Q: What is the target?

A: It is a bacterial protein annotated as a MarR family transcriptional regulator, possibly a single domain of it. Every structure and binding change discussed here is a computational prediction, not an observation.

Q: The target sequence is MPAKHTAPAIEIQRAYDSKPGGTAYRVLVDRFWPRGLRKADLQPDAWARDLAPTSALIKWFGHQPDRWAEFRERYMDELSAPESKDALAGLLAAAEGRDVILLYGARDDEHNQAVVLREVLQGIKGQGAGKAARAKK

The starting design, a helical minibinder of 82 residues, is GLSLLERYDALDPAGRRRFRRRFRRIVRAAQEAIRDEPLPDDLAYYEALVDRAKDALGVPDSIDERAEAVSRLMYDDDEDDQ

This is the structural model for those sequences.
């Protein structure tokens, strides 16, 4: 019985509140570097700007919560492209089994791209676990 | 024509380092000019930087392409230090 050979945790943190140090793989997932944040203060392990929403989608969304459901669907569509799937797999591989922290700049901690990206990455891991559970019947 | 990032990416590593130094000097002056403007988000911030620096940059790009280019070139110097 597989006990606690768990996949690494995937968390999100606002970049302005995040501190370097520790053992997690910290990835900035904004398309634009958060204004006023010094590189020496953030120190991400990677800047995955190609996984961030396109500038057009960011502009259309405009941080309007009423558009969240459609933003989520359109961003998931962007992430379904082959090059994005390769980048998602590359992110998990680069983490080398560490916990992952997705860093974002937005003030809204419920309606931002990191929320969606966490769900997508967790879905990739959970498909293997769900498959094992169904095979038990 | 080639976009700002396309011209940048075509340079060799030494050319990219020289370009970044000059580019950052231009953008830092623009940052000072807009330091106190109430801008709502990062896209608006980088668009305002482009508006202030576009003549010195000399590139007729779309505003969205220039905003992304400014952000990348200000913070992307680790690529060439390998």
């Amino acid at each position: 019985m597989p006990a606690k050979h768990t996949a690494p945790a995937i968390e999100i943190q606002r970049a302005y509140d995040s501190k370097p140090g520790g053992t997690a793989y910290r990835v900035l997932v904004d398309r634009f570097w958060p204004r006023g944040l010094r590189k020496a203060d953030l120190q991400p392990d990677a800047w995955a700007r190609d996984l961030a929403p396109t500038s057009a989608l960011i502009k259309w969304f405009g941080h309007q919560p009423d558009r969240w459901a459609e933003f989520r669907e359109r961003y998931m569509d962007e992430l379904s492209a082959p090059e994005s799937k390769d980048a998602l797999a590359g992110l998990l591989a680069a983490a080398e089994g560490r916990d992952v922290i997705l860093l974002y700049g937005a003030r809204d901690d419920e309606h931002n791209q990191a929320v969606v990206l966490r769900e997508v990455l967790q879905g990739i891991k959970g498909q293997g676990a769900g498959k094992a559970a169904r095979a038990k019947k | 024509g080639l976009s700002l990032l396309e011209r940048y990416d075509a340079l060799d590593p030494a050319g990219r380092r020289r370009f970044r130094r000059r580019f950052r000097r231009i953008v830092r002056a623009a940052q000072e000019a807009i330091r106190d403007e109430p801008l709502p988000d990062d896209l608006a911030y980088y668009e305002a930087l482009v508006d202030r620096a576009k003549d010195a940059l000399g590139v007729p790009d779309s505003i969205d392409e220039r905003a992304e280019a400014v952000s990348r070139l200000m913070y992307d110097d680790d690529e060439d230090d390998q």

Where on the target does it sit?

A: On a loop running from Asp30 to Leu37, which includes Phe32, Trp33 and Arg35. Nearby, other target loops supply Trp47 and His63, and helices supply Lys39, Arg49, Ser55, Ile58 and Lys59.

Q: Is D76Q a favourable change for binding the target?

A: Yes, it is predicted to be favourable, and it is carried forward. The binder's loop residue Asp76 has no lasting contact, whereas Gln76 rests against target Trp33 and Lys39. A longer, neutral side chain probably lies more comfortably beside an aromatic ring. Binder Glu68 also comes to touch target Arg49.

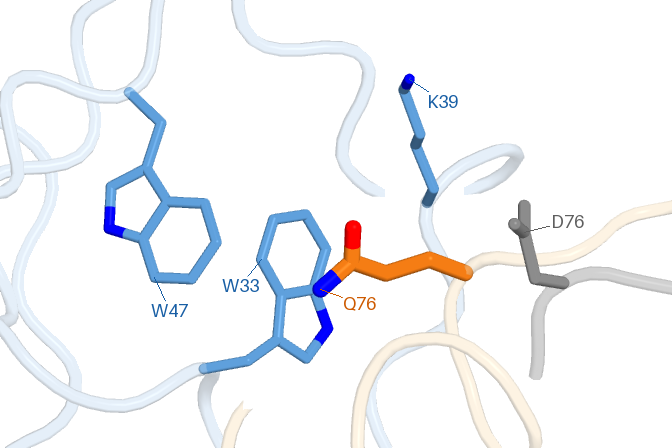
D76Q near target Trp33, Lys39 and Trp47, with the old binder laid onto the new pose, the old side chain gray, the new one orange and target residues blue. Throughout, dashed lines are the polar contacts of just the one model drawn; the description keeps to bonds found in a majority of the models.

Q: Does Y75V do anything to binding?

A: Yes, it weakens predicted binding, so Tyr75 stays. From the binder's fourth helix, the tyrosine lies against target Trp33, Arg35 and Gly36 and hydrogen-bonds to the backbone at Gly36 and Lys39. Valine only grazes target Leu37 and Lys39, and binder Gln76 loses Trp33. Valine seems too short to cover this surface.

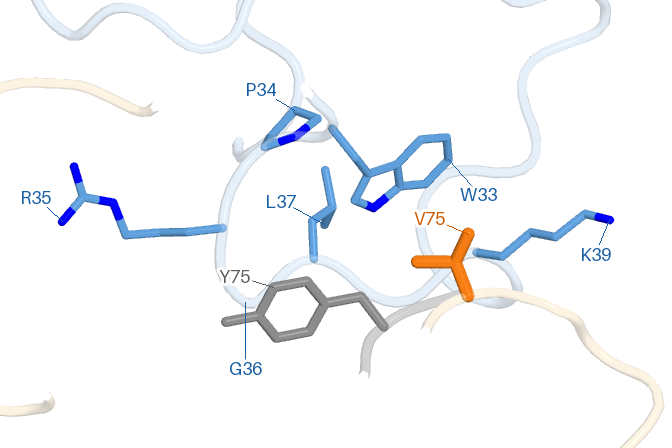
Y75V beside the target stretch from Trp33 to Lys39.

Q: Can D41L be regarded as beneficial for engaging the target?

A: No, it is predicted to be detrimental and is dropped. Both side chains touch target His63 from a binder loop, but leucine loses the backbone hydrogen bond to target Arg35. Binder Asp64 also loses a salt bridge to target Arg31, and binder Glu68 and Tyr75 lose some packing. Aspartate may help hold the loop in shape.

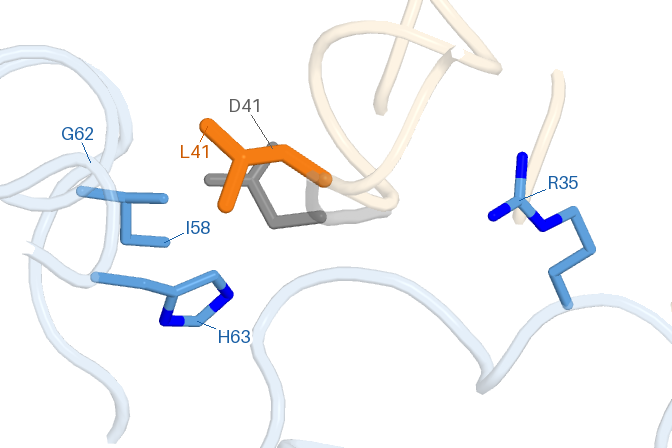
D41L with target Arg35, Ile58 and His63.

Q: Is Y46T a favourable change?

A: No, the prediction is unfavourable, and Tyr46 is kept. This residue in the binder's third helix presses on target Phe32 and hydrogen-bonds to the Trp33 backbone. Threonine keeps the Phe32 contact but not the bond, presumably for lack of reach. The binder shifts, gaining some contacts while its Asp41 and Asp42 lose polar links to target Arg35.

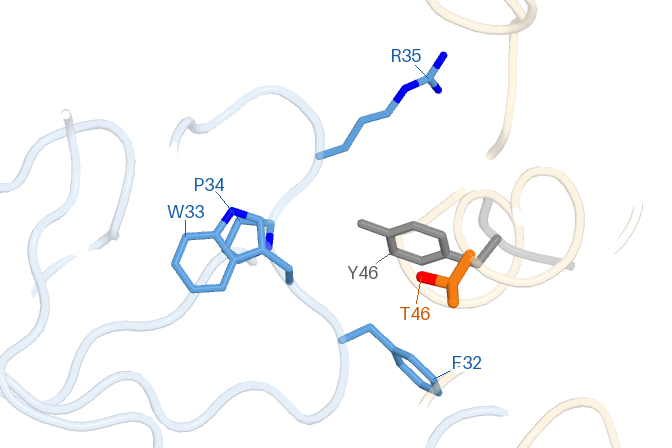
Y46T with target Phe32, Trp33, Pro34 and Arg35.

Q: Does I26A/A67P/R72E affect binding?

A: Yes, it strengthens predicted binding and becomes the best design so far. In the binder's fourth helix, Glu72 forms a salt bridge with target Arg49, which the like-charged Arg72 did not engage, and Pro67 sits against target Phe32 as alanine did. Position 26, in the second helix, stays out of contact.

The pose shifts, so binder Glu68 now meets target Arg31, Phe32 and Ser55, while some polar links to target Arg31 and Arg35 disappear. The charge reversal is a plausible contributor, but no single substitution can be credited.

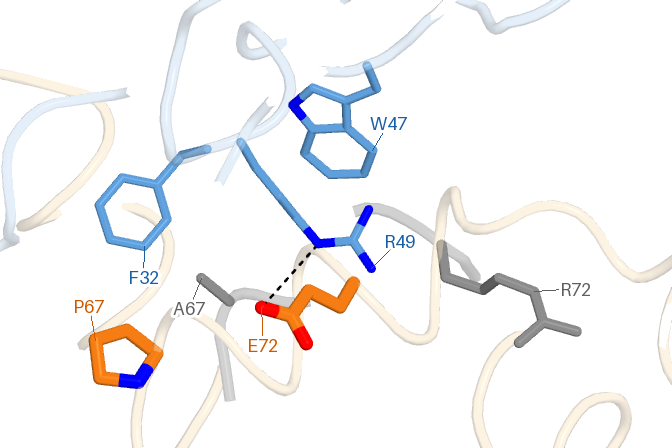
A67P and R72E with target Phe32, Trp47 and Arg49.

Q: Can E68G be considered beneficial?

A: No, it is predicted to be highly detrimental and is discarded. Binder Glu68 lies along target Arg31 and Phe32 and hydrogen-bonds to Ser55. With glycine, the binder can no longer be placed reliably. Removing the side chain forfeits those contacts and may also loosen the helix.

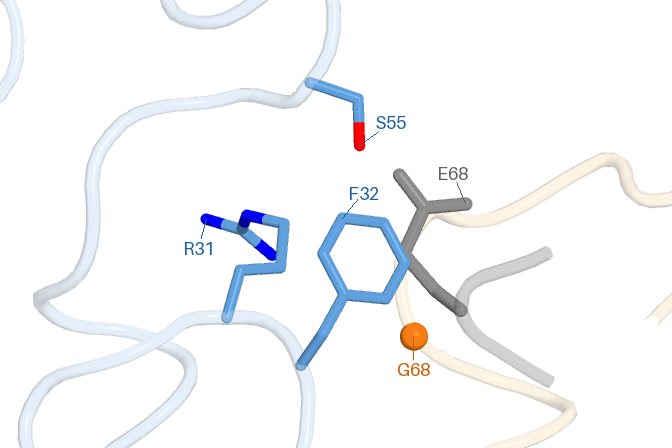
E68G laid onto the earlier design's pose, with target Arg31, Phe32 and Ser55.

Q: Is L2R favourable for binding?

A: It is predicted to be neutral, and is not adopted. Neither residue engages the target from the binder's N-terminal loop. A backbone hydrogen bond appears between binder Glu37 and target Arg35, with no evident benefit.

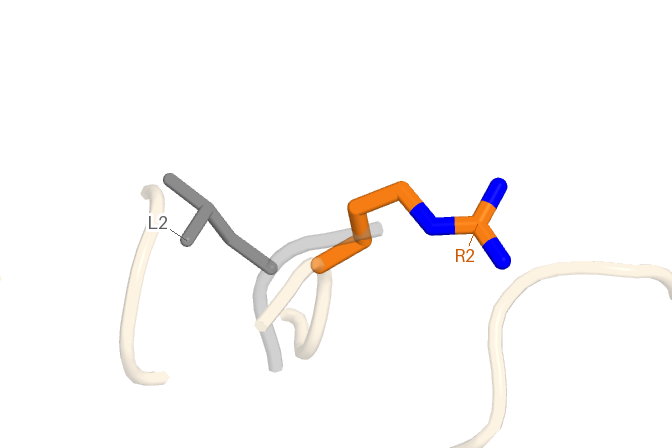
L2R, with no target residue close enough to draw.

Q: Does R7L do anything to binding at all?

A: Not really, the prediction is about the same, so Arg7 remains. This position in the binder's first helix is away from the interface with either side chain. The same bond from binder Glu37 appears again.

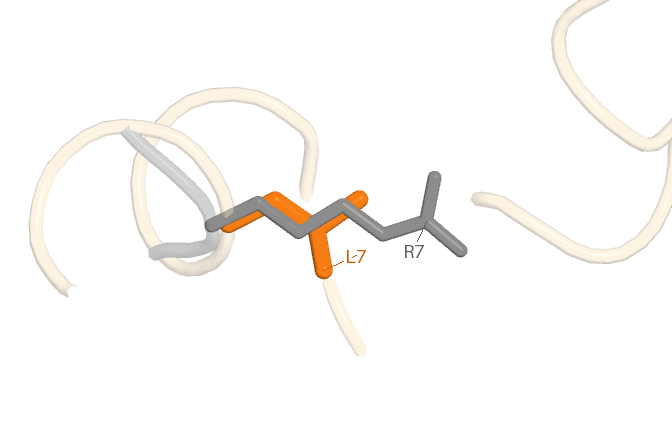
R7L, with no target residue near enough to show.

Q: Can D42L/E68T/S71V be regarded as beneficial?

A: No, it is predicted to be severely detrimental, and none of it is kept. Binder Asp42, in the third helix, hydrogen-bonds to the target's Arg35 backbone. In the fourth helix, Glu68 bonds to target Ser55, and Ser71 touches target Phe32 and bonds to the Trp33 backbone. With all three replaced, no dependable pose emerges, and this design alone cannot apportion the blame.

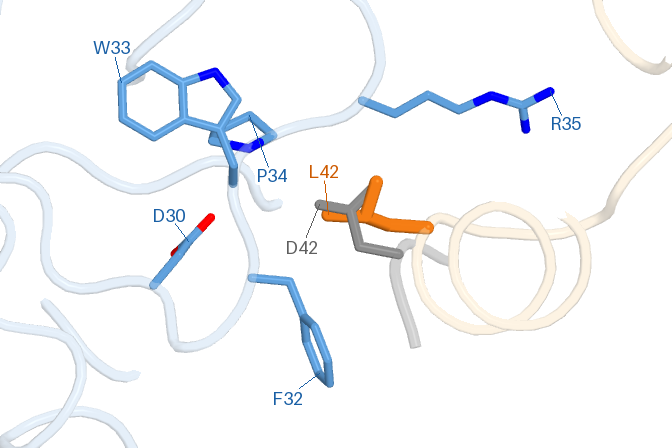
D42L laid onto the earlier design's pose, with target Asp30, Phe32 and Arg35.

Q: Is S71I a favourable change?

A: No, it is predicted to be very unfavourable and is set aside, with no credible binding pose. Isoleucine lacks the hydroxyl that binder Ser71 can offer the target's Trp33 backbone, and its branched side chain probably crowds target Phe32.

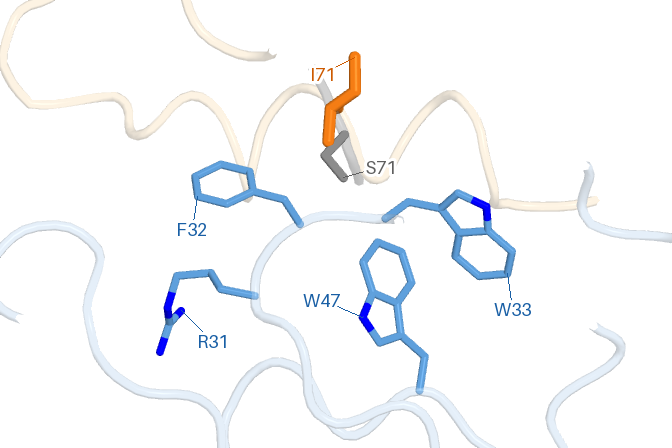
S71I laid onto the earlier design's pose, with target Phe32, Trp33 and Trp47.

Q: Does S71T change binding?

A: Yes, it weakens predicted binding greatly, so serine stays. Binder Thr71 touches target Phe32 and Trp47 but loses the Trp33 backbone bond despite having a hydroxyl. Binder Asp42 also loses its bond to target Arg35, and binder Tyr75 its contact with Trp47. Even an extra methyl group appears to upset the fit.

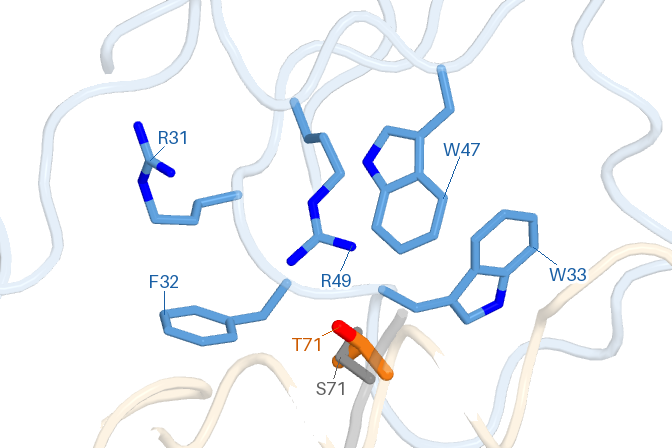
S71T with target Phe32, Trp33 and Trp47.

Q: Can P67F be counted as beneficial?

A: No, it is predicted to be strongly detrimental and is rejected. Binder Pro67 nestles against target Phe32, and with phenylalanine the docking becomes uncertain. An aromatic partner for Phe32 is chemically reasonable, but there is probably no room for one here.

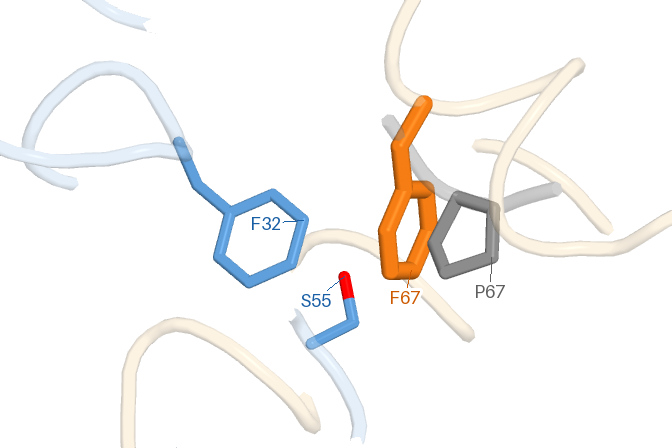
P67F with target Phe32 and Ser55.

Q: Is D42L on its own favourable?

A: It is predicted to be neither favourable nor harmful, and Asp42 is retained. Binder Leu42 removes a negative charge near target Asp30 and leans on target Phe32 and Arg35, and the binder's Glu37 bond reappears. However, the aspartate's bond to the Arg35 backbone goes, and binder Asp41 stops packing against target His63. These effects may cancel. The earlier loss with D42L/E68T/S71V therefore probably owes more to positions 68 and 71.

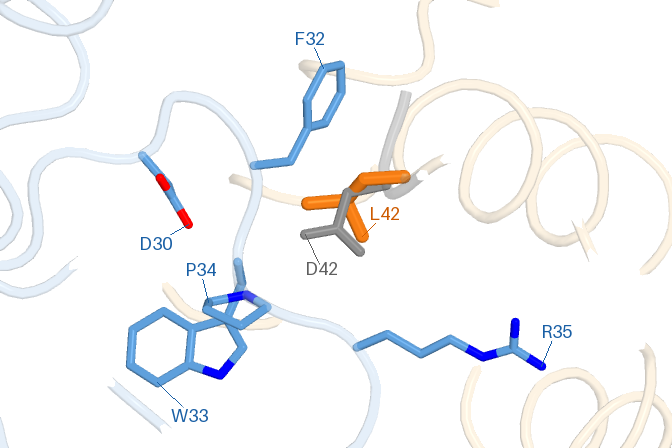
D42L with target Asp30, Phe32 and Arg35.

Q: Does S71Y do anything to binding?

A: Yes, it sharply weakens predicted binding and is dropped. The binder finds no convincing placement. Tyrosine has a hydroxyl, but its ring probably cannot fit where binder Ser71 tucks against target Phe32 and Trp33, in keeping with the other enlargements here.

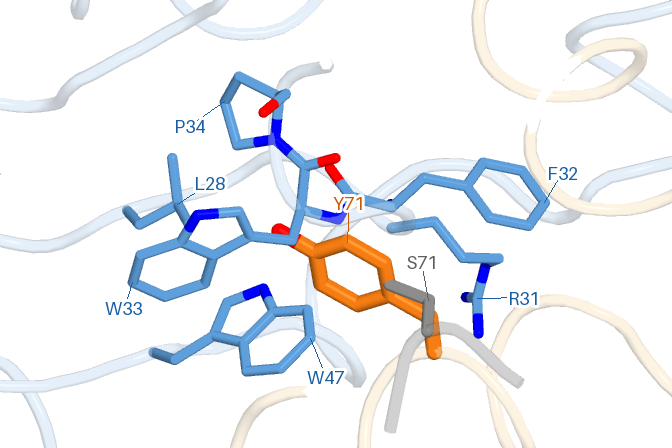
S71Y laid onto the earlier design's pose, with target Phe32, Trp33 and Trp47.

Q: Can L43M/Y75W/D77E be regarded as beneficial?

A: No, it is predicted to be very detrimental and is not carried forward. Binder Leu43, in the third helix, contacts target Phe32 and Lys59. Binder Tyr75 lies against target Trp33 and Trp47, and binder Asp77, in the final loop, forms a salt bridge with target Lys39. Each substitution keeps similar chemistry, yet no trustworthy pose remains. Shape may be the problem, though the responsible position is unknown.

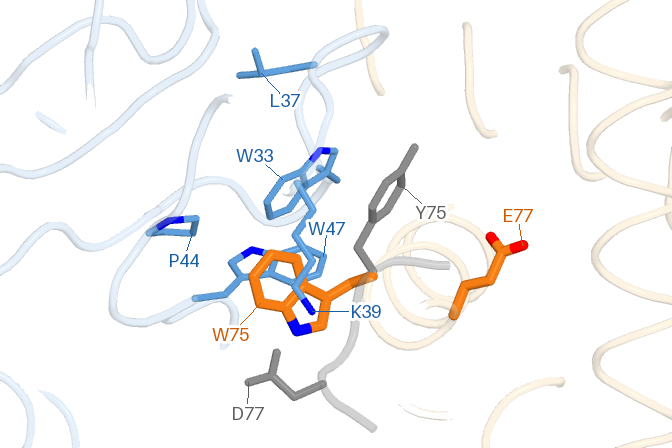
Y75W and D77E with target Trp33, Lys39 and Trp47.

Q: Is P67R a favourable change?

A: No, the prediction is markedly unfavourable, and Pro67 stays. Its compact contact with target Phe32 gives way to an unresolved pose. Arginine brings positive charge near target Lys59, but since phenylalanine fares badly too, size is the simpler inference.

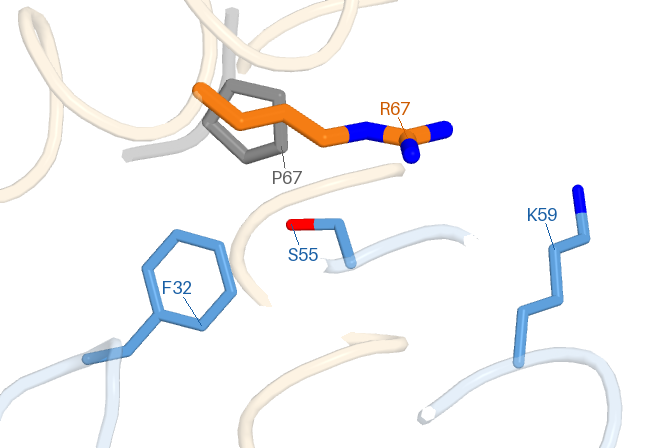
P67R with target Phe32, Ser55 and Lys59.

Q: Does E65V have any effect on binding?

A: Yes, it strengthens predicted binding and becomes the best design so far. Neither residue at this binder loop position holds a contact with the target. Binder Glu37 gains its backbone bond to target Arg35, but that also happens in neutral designs, so the contacts do not explain the gain.

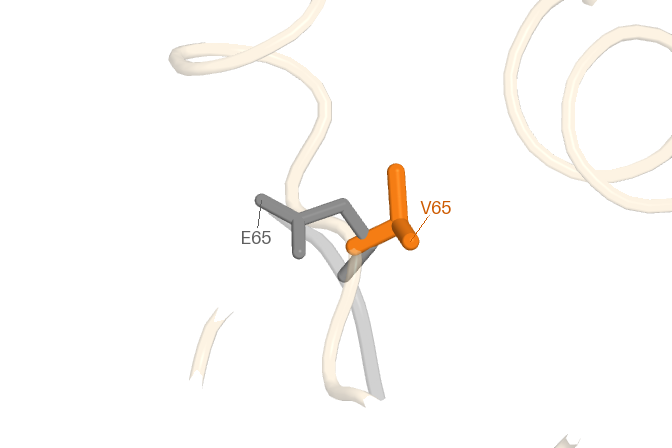
E65V, with no target residue within drawing range.

Q: Can E47F be considered beneficial?

A: No, it is predicted to be highly detrimental, so Glu47 is kept. From the binder's third helix it forms a salt bridge with target Lys59, while phenylalanine finds no lasting partner. Binder Asp41 also loses its hydrogen bond to target His63, and binder Leu43 its contact with target Ile58. The charge pair probably anchors this edge of the interface.

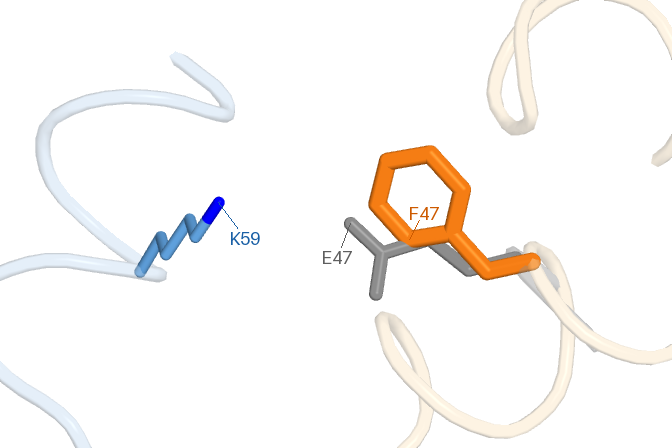
E47F with target Lys59.

Q: Which design is best overall?

A: The one carrying I26A/E65V/A67P/R72E/D76Q. It has a confidently modelled interface and is predicted to bind far better than the start. Its sequence is GLSLLERYDALDPAGRRRFRRRFRRAVRAAQEAIRDEPLPDDLAYYEALVDRAKDALGVPDSIDVRPEAVSELMYQDDEDDQ

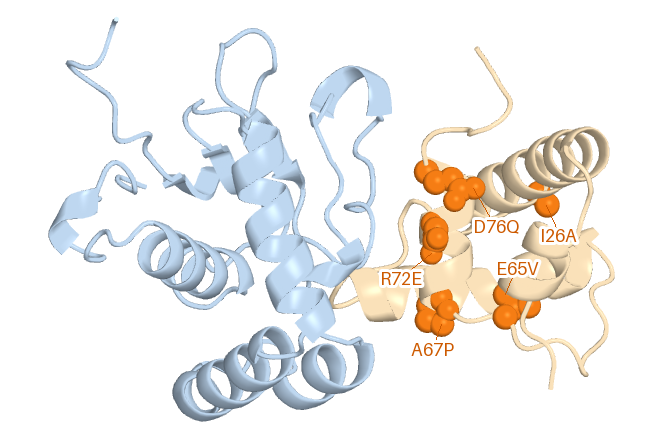
The whole final complex, with the target pale blue, the binder pale orange and side chains that differ from the start as orange spheres.

Q: What does this target want from a binder?

A: The predictions favour a close fit around target Phe32 and Trp33. On the binder, that means tyrosines at 46 and 75 for aromatic packing and backbone hydrogen bonds, leucine at 43, a compact residue such as proline at 67, and serine at 71. Glutamine is preferred to aspartate at 76.

Around that centre, they favour acidic binder residues facing basic or polar target groups: Glu47 with Lys59, Glu68 with Arg31 and Ser55, and Asp41 with His63. Glu72 with Arg49 and Asp77 with Lys39 fit the pattern, though neither is tested alone. Binder position 42 tolerates aspartate or leucine, the substitutions at 2 and 7 matter little, and valine at 65 is favoured for unclear reasons.

The predictions argue against bulk at binder position 67, anything larger than serine at 71, shortening either tyrosine, and removing the acidic side chains at 41, 47 or 68.